Mutating a minibinder against an Austropuccinia psidii protein

The target is the reverse transcriptase RNase H-like domain-containing protein from Austropuccinia psidii MF-1.

Target sequence, possibly a single domain: MPDWKLPFKLYIDACGEGLGAALHQTQIINDKPVEGPICFISRKIKPTEARYGASQMECHCLVWALEKLHYTLDGTVFDVFTD

Starting binder: MTKKEKDLLKLPLLAQILKEAYEKRGKKLGPITFKFSEEKLFDKEKEIFKKYPEYKEFANLDLSDDKNLDKVLDALDKVIDEYFKEKENQ

Predicted complex (target, then binder):
């Protein structure tokens, strides 16, 4: 279960076969930060996306991930991680 | 500045536009921060926002529509290129 007061981490990744996003949260356990998964989402790329370069694909991935996860992320502080 | 570094700046610029677009739709996104392996790029989006505030009007577009998003991304590519060309001439 997410703790709304703790920060979320959104990892996005786009490749030639699909888009992915993983939502994690860091919790304090025994006075140490412990990061754990909350959810994962993915989809196959669309035909129009097959021609995008890596940067454009990552941007589309960000938009897609936020549209899918905005209810969870609404009003939170979170970091986005990409390679 | 390499192409990879310029491409990395598009994400934080887009995120600011998305935050404004969500707020106009009555949805709240909190502060969005990016973590890159090259943290020295972190503050350049703030300079670009300051210098080219007209792209904030892109927040009026539905960015879930691929045509609108691609238009915005093309515009961001031009702004980033112009920003770094000016830095090279100074």
């Amino acid at each position: 279960m997410p703790d709304w007061k703790l920060p979320f981490k959104l990892y996005i990744d786009a490749c030639g076969e699909g888009l992915g996003a993983a939502l994690h949260q860091t919790q304090i356990i025994n006075d140490k930060p412990v990061e754990g998964p909350i959810c994962f989402i993915s989809r196959k790329i669309k035909p129009t996306e097959a021609r995008y370069g890596a940067s454009q694909m990552e941007c589309h991935c960000l938009v897609w991930a936020l549209e899918k996860l905005h209810y969870t992320l609404d009003g939170t502080v979170f970091d986005v991680f990409t390679d | 500045m390499t192409k990879k570094e310029k491409d990395l700046l598009k994400l934080p610029l887009l995120a600011q536009i998305l935050k404004e677009a969500y707020e106009k739709r009555g949805k709240k996104l909190g502060p969005i921060t990016f973590k890159f392996s090259e943290e020295k790029l972190f503050d350049k989006e703030k300079e670009i926002f300051k210098k080219y505030p007209e792209y904030k009007e892109f927040a009026n577009l539905d960015l879930s529509d691929d045509k609108n998003l691609d238009k915005v991304l093309d515009a961001l590519d031009k702004v980033i290129d112009e920003y770094f060309k000016e830095k090279e001439n100074q």

Every structure and outcome here reflects a computed prediction of the interface rather than a measurement.

1. With L11K/R25P/L73E, predicted binding is far weaker than for the starting design, which remains the parent. In the parent, binder Leu11 rests against target Glu58, Cys59 and Leu62, binder Leu73 against target Gln56 and Cys59, and binder Arg25 pairs with target Glu67. The candidate cannot be placed reliably, so its contacts are unknown. Charges at packing positions and a proline in the first helix are all plausible causes.

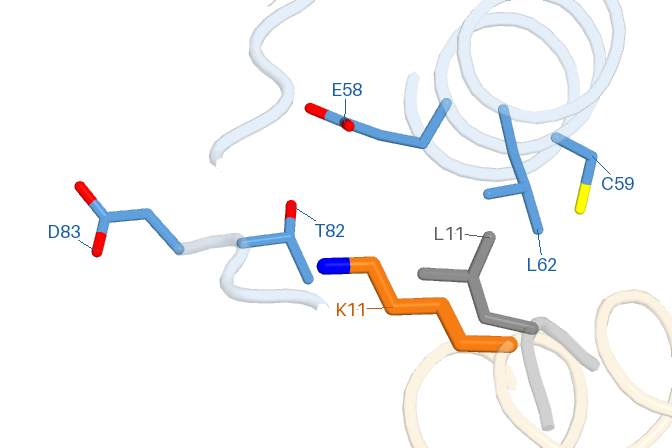
L11K overlaid on the parent's pose near target Glu58, Cys59 and Leu62, with the old side chain gray, the new one orange and target residues blue. Here and below, any dashes link polar atoms that lie close in one sampled model; the text goes by what most predictions agree on, which may be fewer bonds.

2. K28N/P31E/T33R is predicted to boost binding and becomes the parent. Binder Thr33 hydrogen-bonds to target Asp79; Arg33 forms a salt bridge there and also lies against target Val77. Replacing binder Pro31 with Glu supplies a backbone NH, and the residue now pairs with the backbone of target Thr76 and Phe78. Binder Asn28 keeps the existing backbone bonds, so the gain probably comes from the strand.

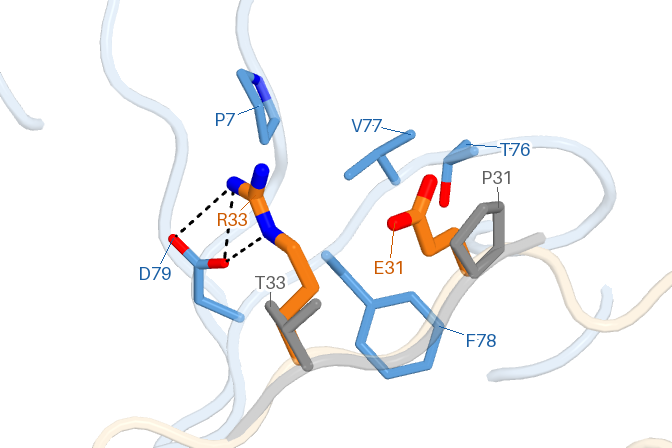
T33R and P31E beside target Thr76, Val77, Phe78 and Asp79.

3. L11F/N28Q/R33Y comes out far behind in the prediction. There is no dependable model of this complex. Tyrosine at binder position 33 cannot reproduce the salt bridge to target Asp79, and phenylalanine may be too bulky for the site of binder Leu11, but neither explanation is isolated.

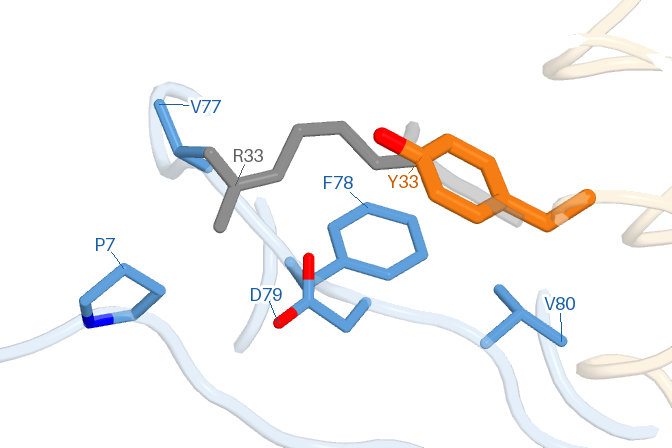
R33Y overlaid on the parent's pose near target Val77, Phe78, Asp79 and Val80.

4. K10F/L11Q/K35E is predicted to destabilize the complex greatly. Binder Gln11 hydrogen-bonds to target Glu58 but gives up leucine's packing against target Cys59 and Leu62. Binder Phe10 trades a hydrogen bond to target Ser55 for packing, and binder Glu35 loses contact with target Asp79 and Val80. Binder Asp70 also loses its bonds to target Gln56 and His60. A polar group on a nonpolar patch and an acid near target Asp79 may both contribute.

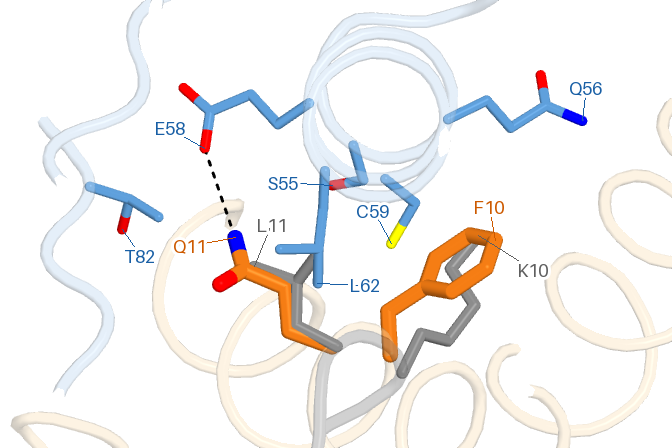
L11Q and K10F with target Ser55, Gln56, Glu58, Cys59 and Leu62.

5. Predicted binding is reduced by E20L/E31K/R33T. Restoring binder Thr33 exchanges the salt bridge to target Asp79 for a hydrogen bond, and binder Lys31 loses the backbone bond to target Thr76. Neither residue now lies against target Val77. Binder position 20 has no lasting contact in either form, which points to the Glu31 and Arg33 combination as the useful feature.

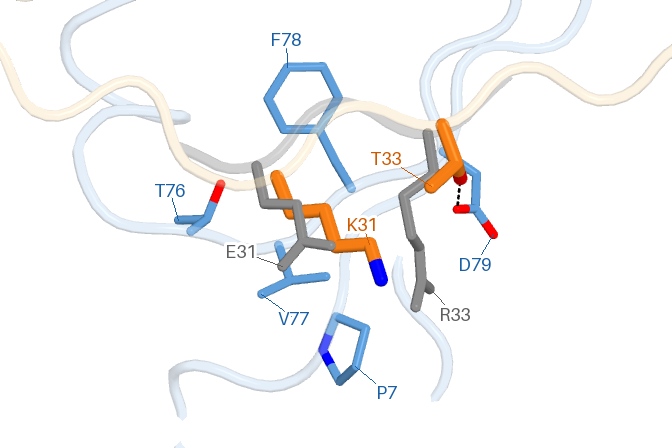
R33T and E31K beside target Thr76, Val77, Phe78 and Asp79.

6. Y22F/G30K/Y55L is predicted to stabilize the complex, and these mutations are carried forward. Binder Phe22 gives up tyrosine's hydrogen bond to target Glu67 and nestles against target Leu66, Glu67 and His70. Binder Lys30 runs along target Gly75 to Val77, where glycine made little contact, and takes over the backbone bond to target Thr76 from binder Glu31. Binder Leu18 and Leu29 reach target Leu66 and Leu73, respectively, while binder Leu55 stays off the interface. Closer nonpolar packing may outweigh the lost contacts, including those of binder Lys35 with target Asp79 and Val80.

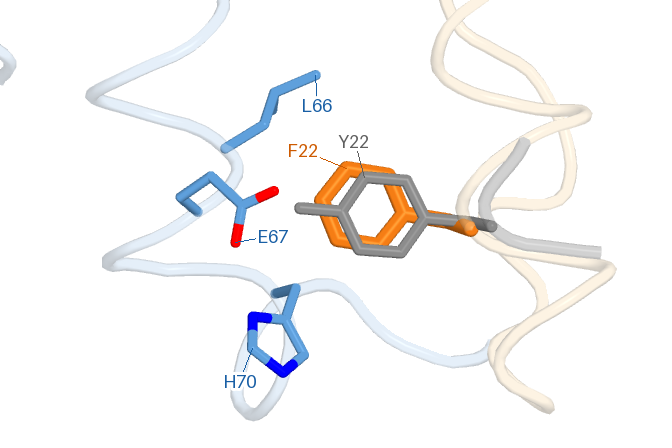
Y22F with target Leu66, Glu67 and His70.

7. K10R/L11M/L73Y is predicted to diminish binding. Binder Met11 keeps leucine's partners, and binder Arg10 adds packing on target Ser55 and Cys59. Binder Tyr73 extends beyond leucine's reach to target Tyr52, His60 and Val63. New polar contacts appear nearby, while binder Asp7, Ser64 and Asp66 lose packing. These contacts do not readily explain the decline.

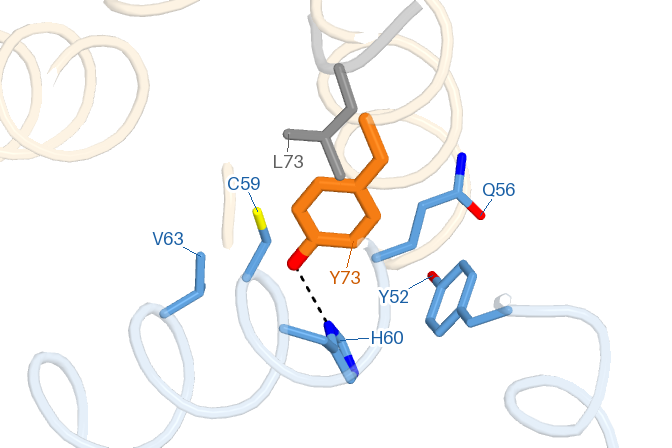
L73Y among target Tyr52, Gln56, Cys59, His60 and Val63.

8. N28K/K30G/F36G comes out behind the parent in the prediction. Binder Lys28 loses the backbone bonds to target Asp74 and Gly75. Binder Gly30 lacks lysine's packing and shifts its backbone bond from target Thr76 to Leu73. Binder position 36 has no persistent contact before or after. A more flexible loop may sit less well here, even though binder Glu31 and Lys35 regain backbone bonds.

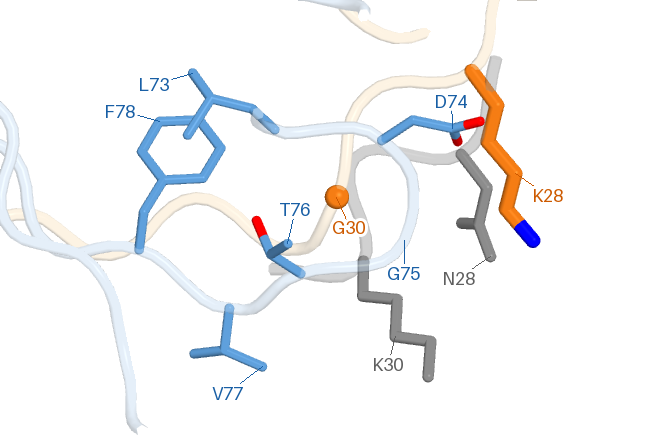
K30G and N28K along target Leu73 to Phe78.

9. For R25K/L29F/K30Y, predicted binding is weaker. Binder Leu29 sits against target Leu73 and Phe78, whereas Phe29 only grazes the neighboring target loop. Binder Tyr30 touches target Thr76 and Phe78 but lacks the backbone bond to Thr76, and binder Lys25 does not keep the salt bridge to target Glu67. The aromatic rings may push the binder loop out of place.

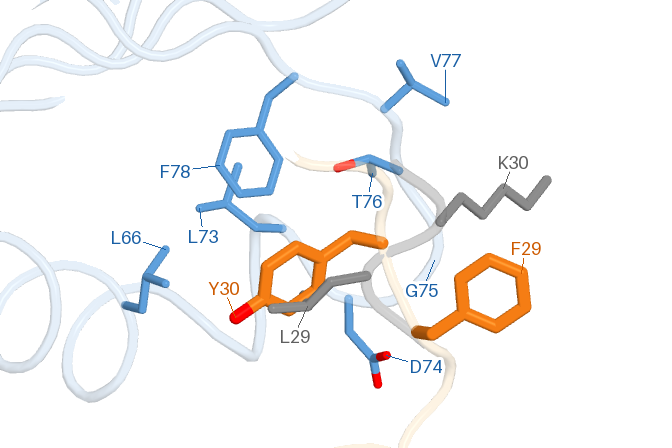
K30Y and L29F near target Leu66 and Leu73 to Phe78.

10. L11V/R25H/L63K is predicted to diminish binding sharply. Binder Val11 still reaches target Cys59 but no longer Glu58 or Leu62. Binder His25 loses the salt bridge to target Glu67, and binder position 63 remains marginal. Valine is shorter than leucine and less suited to a helix, making it a likely contributor.

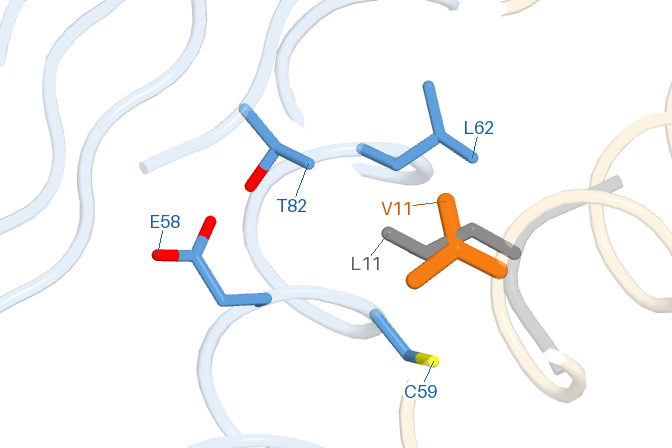
L11V with target Glu58, Cys59, Leu62 and Thr82.

11. With K4D/P12R/K27V, predicted binding is improved, and this candidate becomes the parent. Binder Val27 touches target His70 and Asp74 just as lysine does, and binder positions 4 and 12 form no stable contacts. Elsewhere, binder Lys10 gains target Cys59 and binder Lys35 regains target Asp79, while binder Lys30 loses target Val77. The contacts offer no clear reason, though removing a proline may steady the first helix.

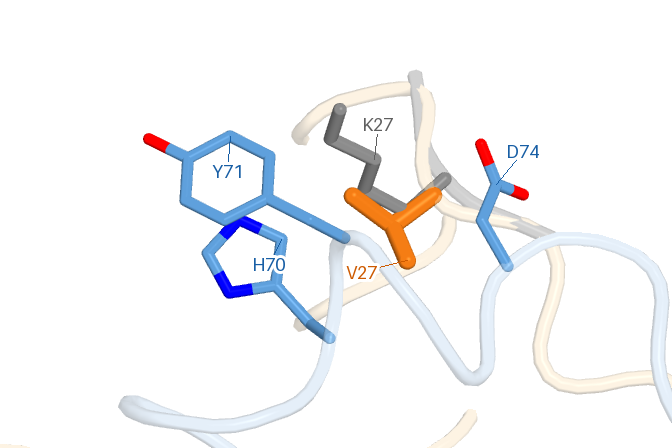
K27V beside target His70, Tyr71 and Asp74.

12. Predicted binding is much weaker for L8F/L14R/N28D. Binder Arg14 still touches target Cys59, but neighboring binder Lys10 loses target Ser55 and Cys59, and binder Leu11 loses target Glu58. A long, charged residue may disturb this helix face. Binder Asp28 retains its backbone bonds but brings an acid close to target Asp74, another possible cost. Binder Phe8 loses leucine's faint contact with target Thr82.

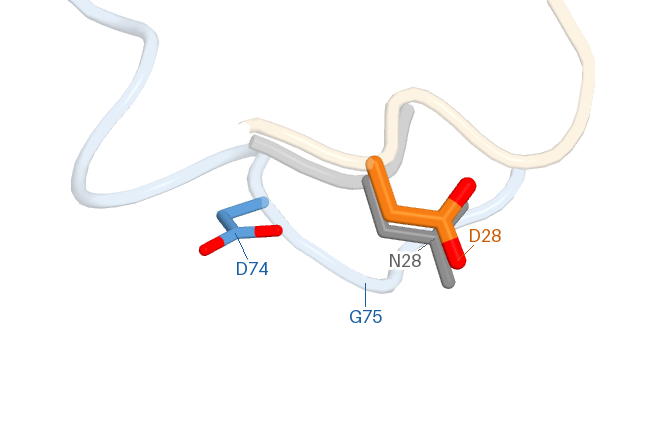
N28D beside target Asp74 and Gly75.

13. E31L/I32K/L69E is predicted to destabilize the complex. Binder Lys32 now touches target Val77 and pairs with the backbone of target Phe78, the former role of binder Glu31. Binder Leu31 moves along to target Phe78, Asp79 and Val80, and binder Arg33 loses target Val77 and Phe78. This suggests that swapping the polar and nonpolar positions shifts the strand's register. Binder Glu69 keeps leucine's partners and adds a hydrogen bond to target His60.

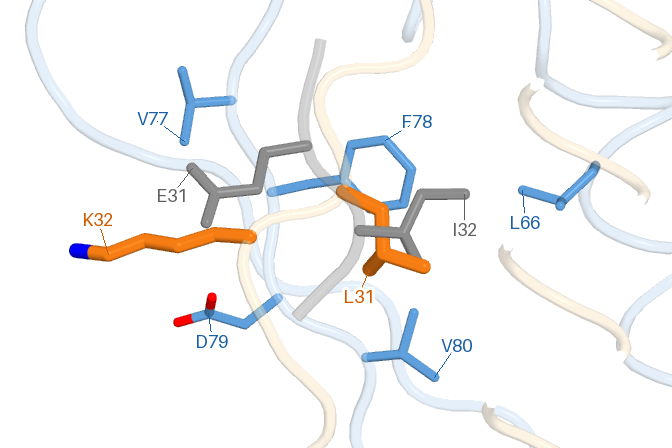
E31L and I32K with target Leu66 and Val77 to Val80.

14. G26T/R33L/D70P falls far behind in the prediction. Its position on the target is too uncertain to read contacts from. Binder Leu33 cannot form a salt bridge with target Asp79, and binder Pro70 cannot supply aspartate's hydrogen bonds to target Tyr52, Gln56 and His60. Proline may also distort the fourth helix, and threonine may strain the binder loop at position 26.

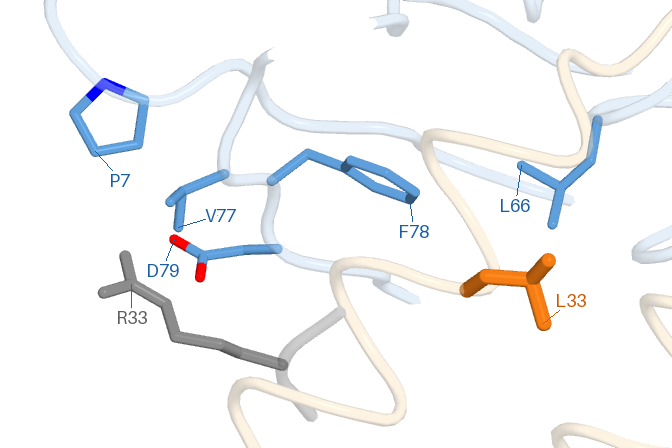
R33L overlaid on the parent's pose near target Val77, Phe78 and Asp79.

15. K3R/L11K/K30S leaves predicted binding reduced. Binder Lys3 forms a salt bridge with target Glu58 and bonds to the backbone of target Asp83; Arg3 does neither. Binder Lys11 now pairs with target Glu58 but leaves target Cys59 and Leu62. Binder Ser30 keeps the backbone bond to target Thr76 without lysine's packing. The new salt bridge apparently does not compensate for these losses.

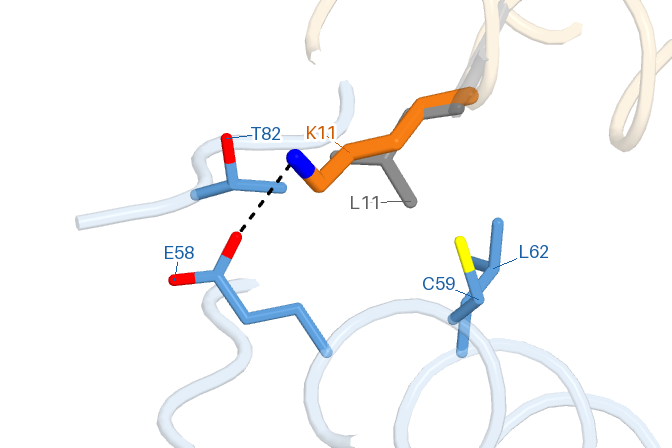
L11K with target Glu58, Cys59, Leu62 and Thr82.

16. With D7S/R25S/K35H, predicted binding is essentially unchanged, and the parent stays. Binder Ser7 and Lys10 lack the parent's hydrogen bonds to target Ser55, binder Ser25 drops the salt bridge to target Glu67, and binder His35 touches target Phe81 instead of Asp79. These polar contacts seem dispensable, although new packing between binder Leu14 and target Val63 could offset their loss.

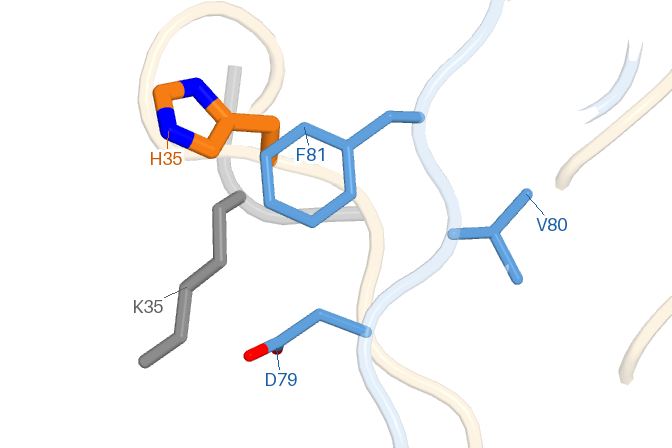
K35H near target Asp79, Val80 and Phe81.

17. R25M/K30R/L69A comes out about level in the prediction and is not carried forward. Binder Arg30 preserves lysine's contacts and adds target Val77, as suits a similarly long side chain. Binder Met25 loses the salt bridge to target Glu67, and binder Ala69 gives up most of leucine's contact with target His60 and Val63. Binder Leu14 again reaches target Val63, so these losses may be either minor or compensated.

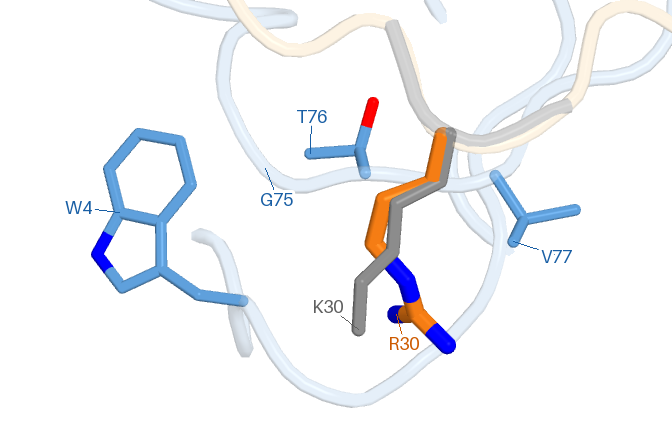
K30R near target Trp4, Gly75, Thr76 and Val77.

The best design is candidate 11, which accumulates K28N/P31E/T33R, Y22F/G30K/Y55L and K4D/P12R/K27V. Its predicted binding is far stronger than that of the start, and its interface is modelled with confidence.

Final binder: MTKDEKDLLKLRLLAQILKEAFEKRGVNLKEIRFKFSEEKLFDKEKEIFKKYPELKEFANLDLSDDKNLDKVLDALDKVIDEYFKEKENQ

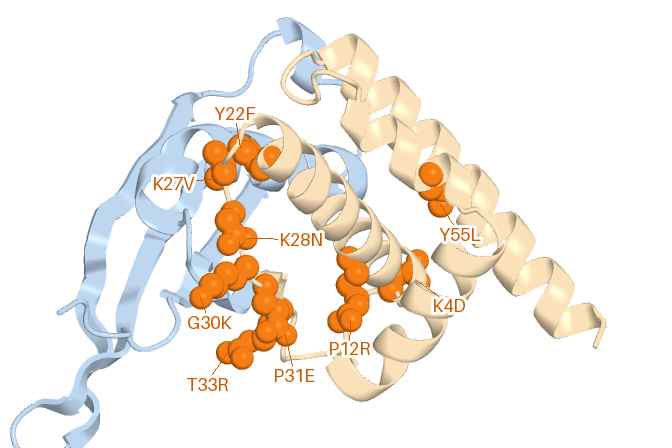
The final complex, with the target pale blue, the binder pale orange and side chains that differ from the start shown as orange spheres.

The predictions favor a binder that covers the target helix from Ser55 to His70 with nonpolar side chains and pairs with the backbone from target Gly75 to Val80. Because mutations always come in groups, each positional preference is an inference. On the binder's first helix, the favored face is Leu11, Leu14, Leu18 and Phe22, with no proline at position 12. Leu11 gives the most consistent signal: candidates carrying Lys, Phe, Gln, Met or Val there all come out behind, suggesting that shape matters as well as hydrophobicity.

In the binder's loop and strand, the predictions favor Asn28 with its backbone bonds intact, aliphatic Leu29 and Ile32 against target Phe78, and a long Lys or Arg at position 30. Binder Glu31 and Arg33 lie against target Val77, with the arginine also meeting target Asp79. On the fourth helix, the favored design keeps binder Asp70 for hydrogen bonds to target Tyr52, Gln56 and His60, and binder Leu73 for packing. Binder positions 7, 25, 35 and 69 appear more tolerant. The predictions disfavor charges on the nonpolar helix face, prolines in the contacting helices or strand, aromatic bulk at binder positions 29 and 30, and a reversed polar and nonpolar pattern along the strand.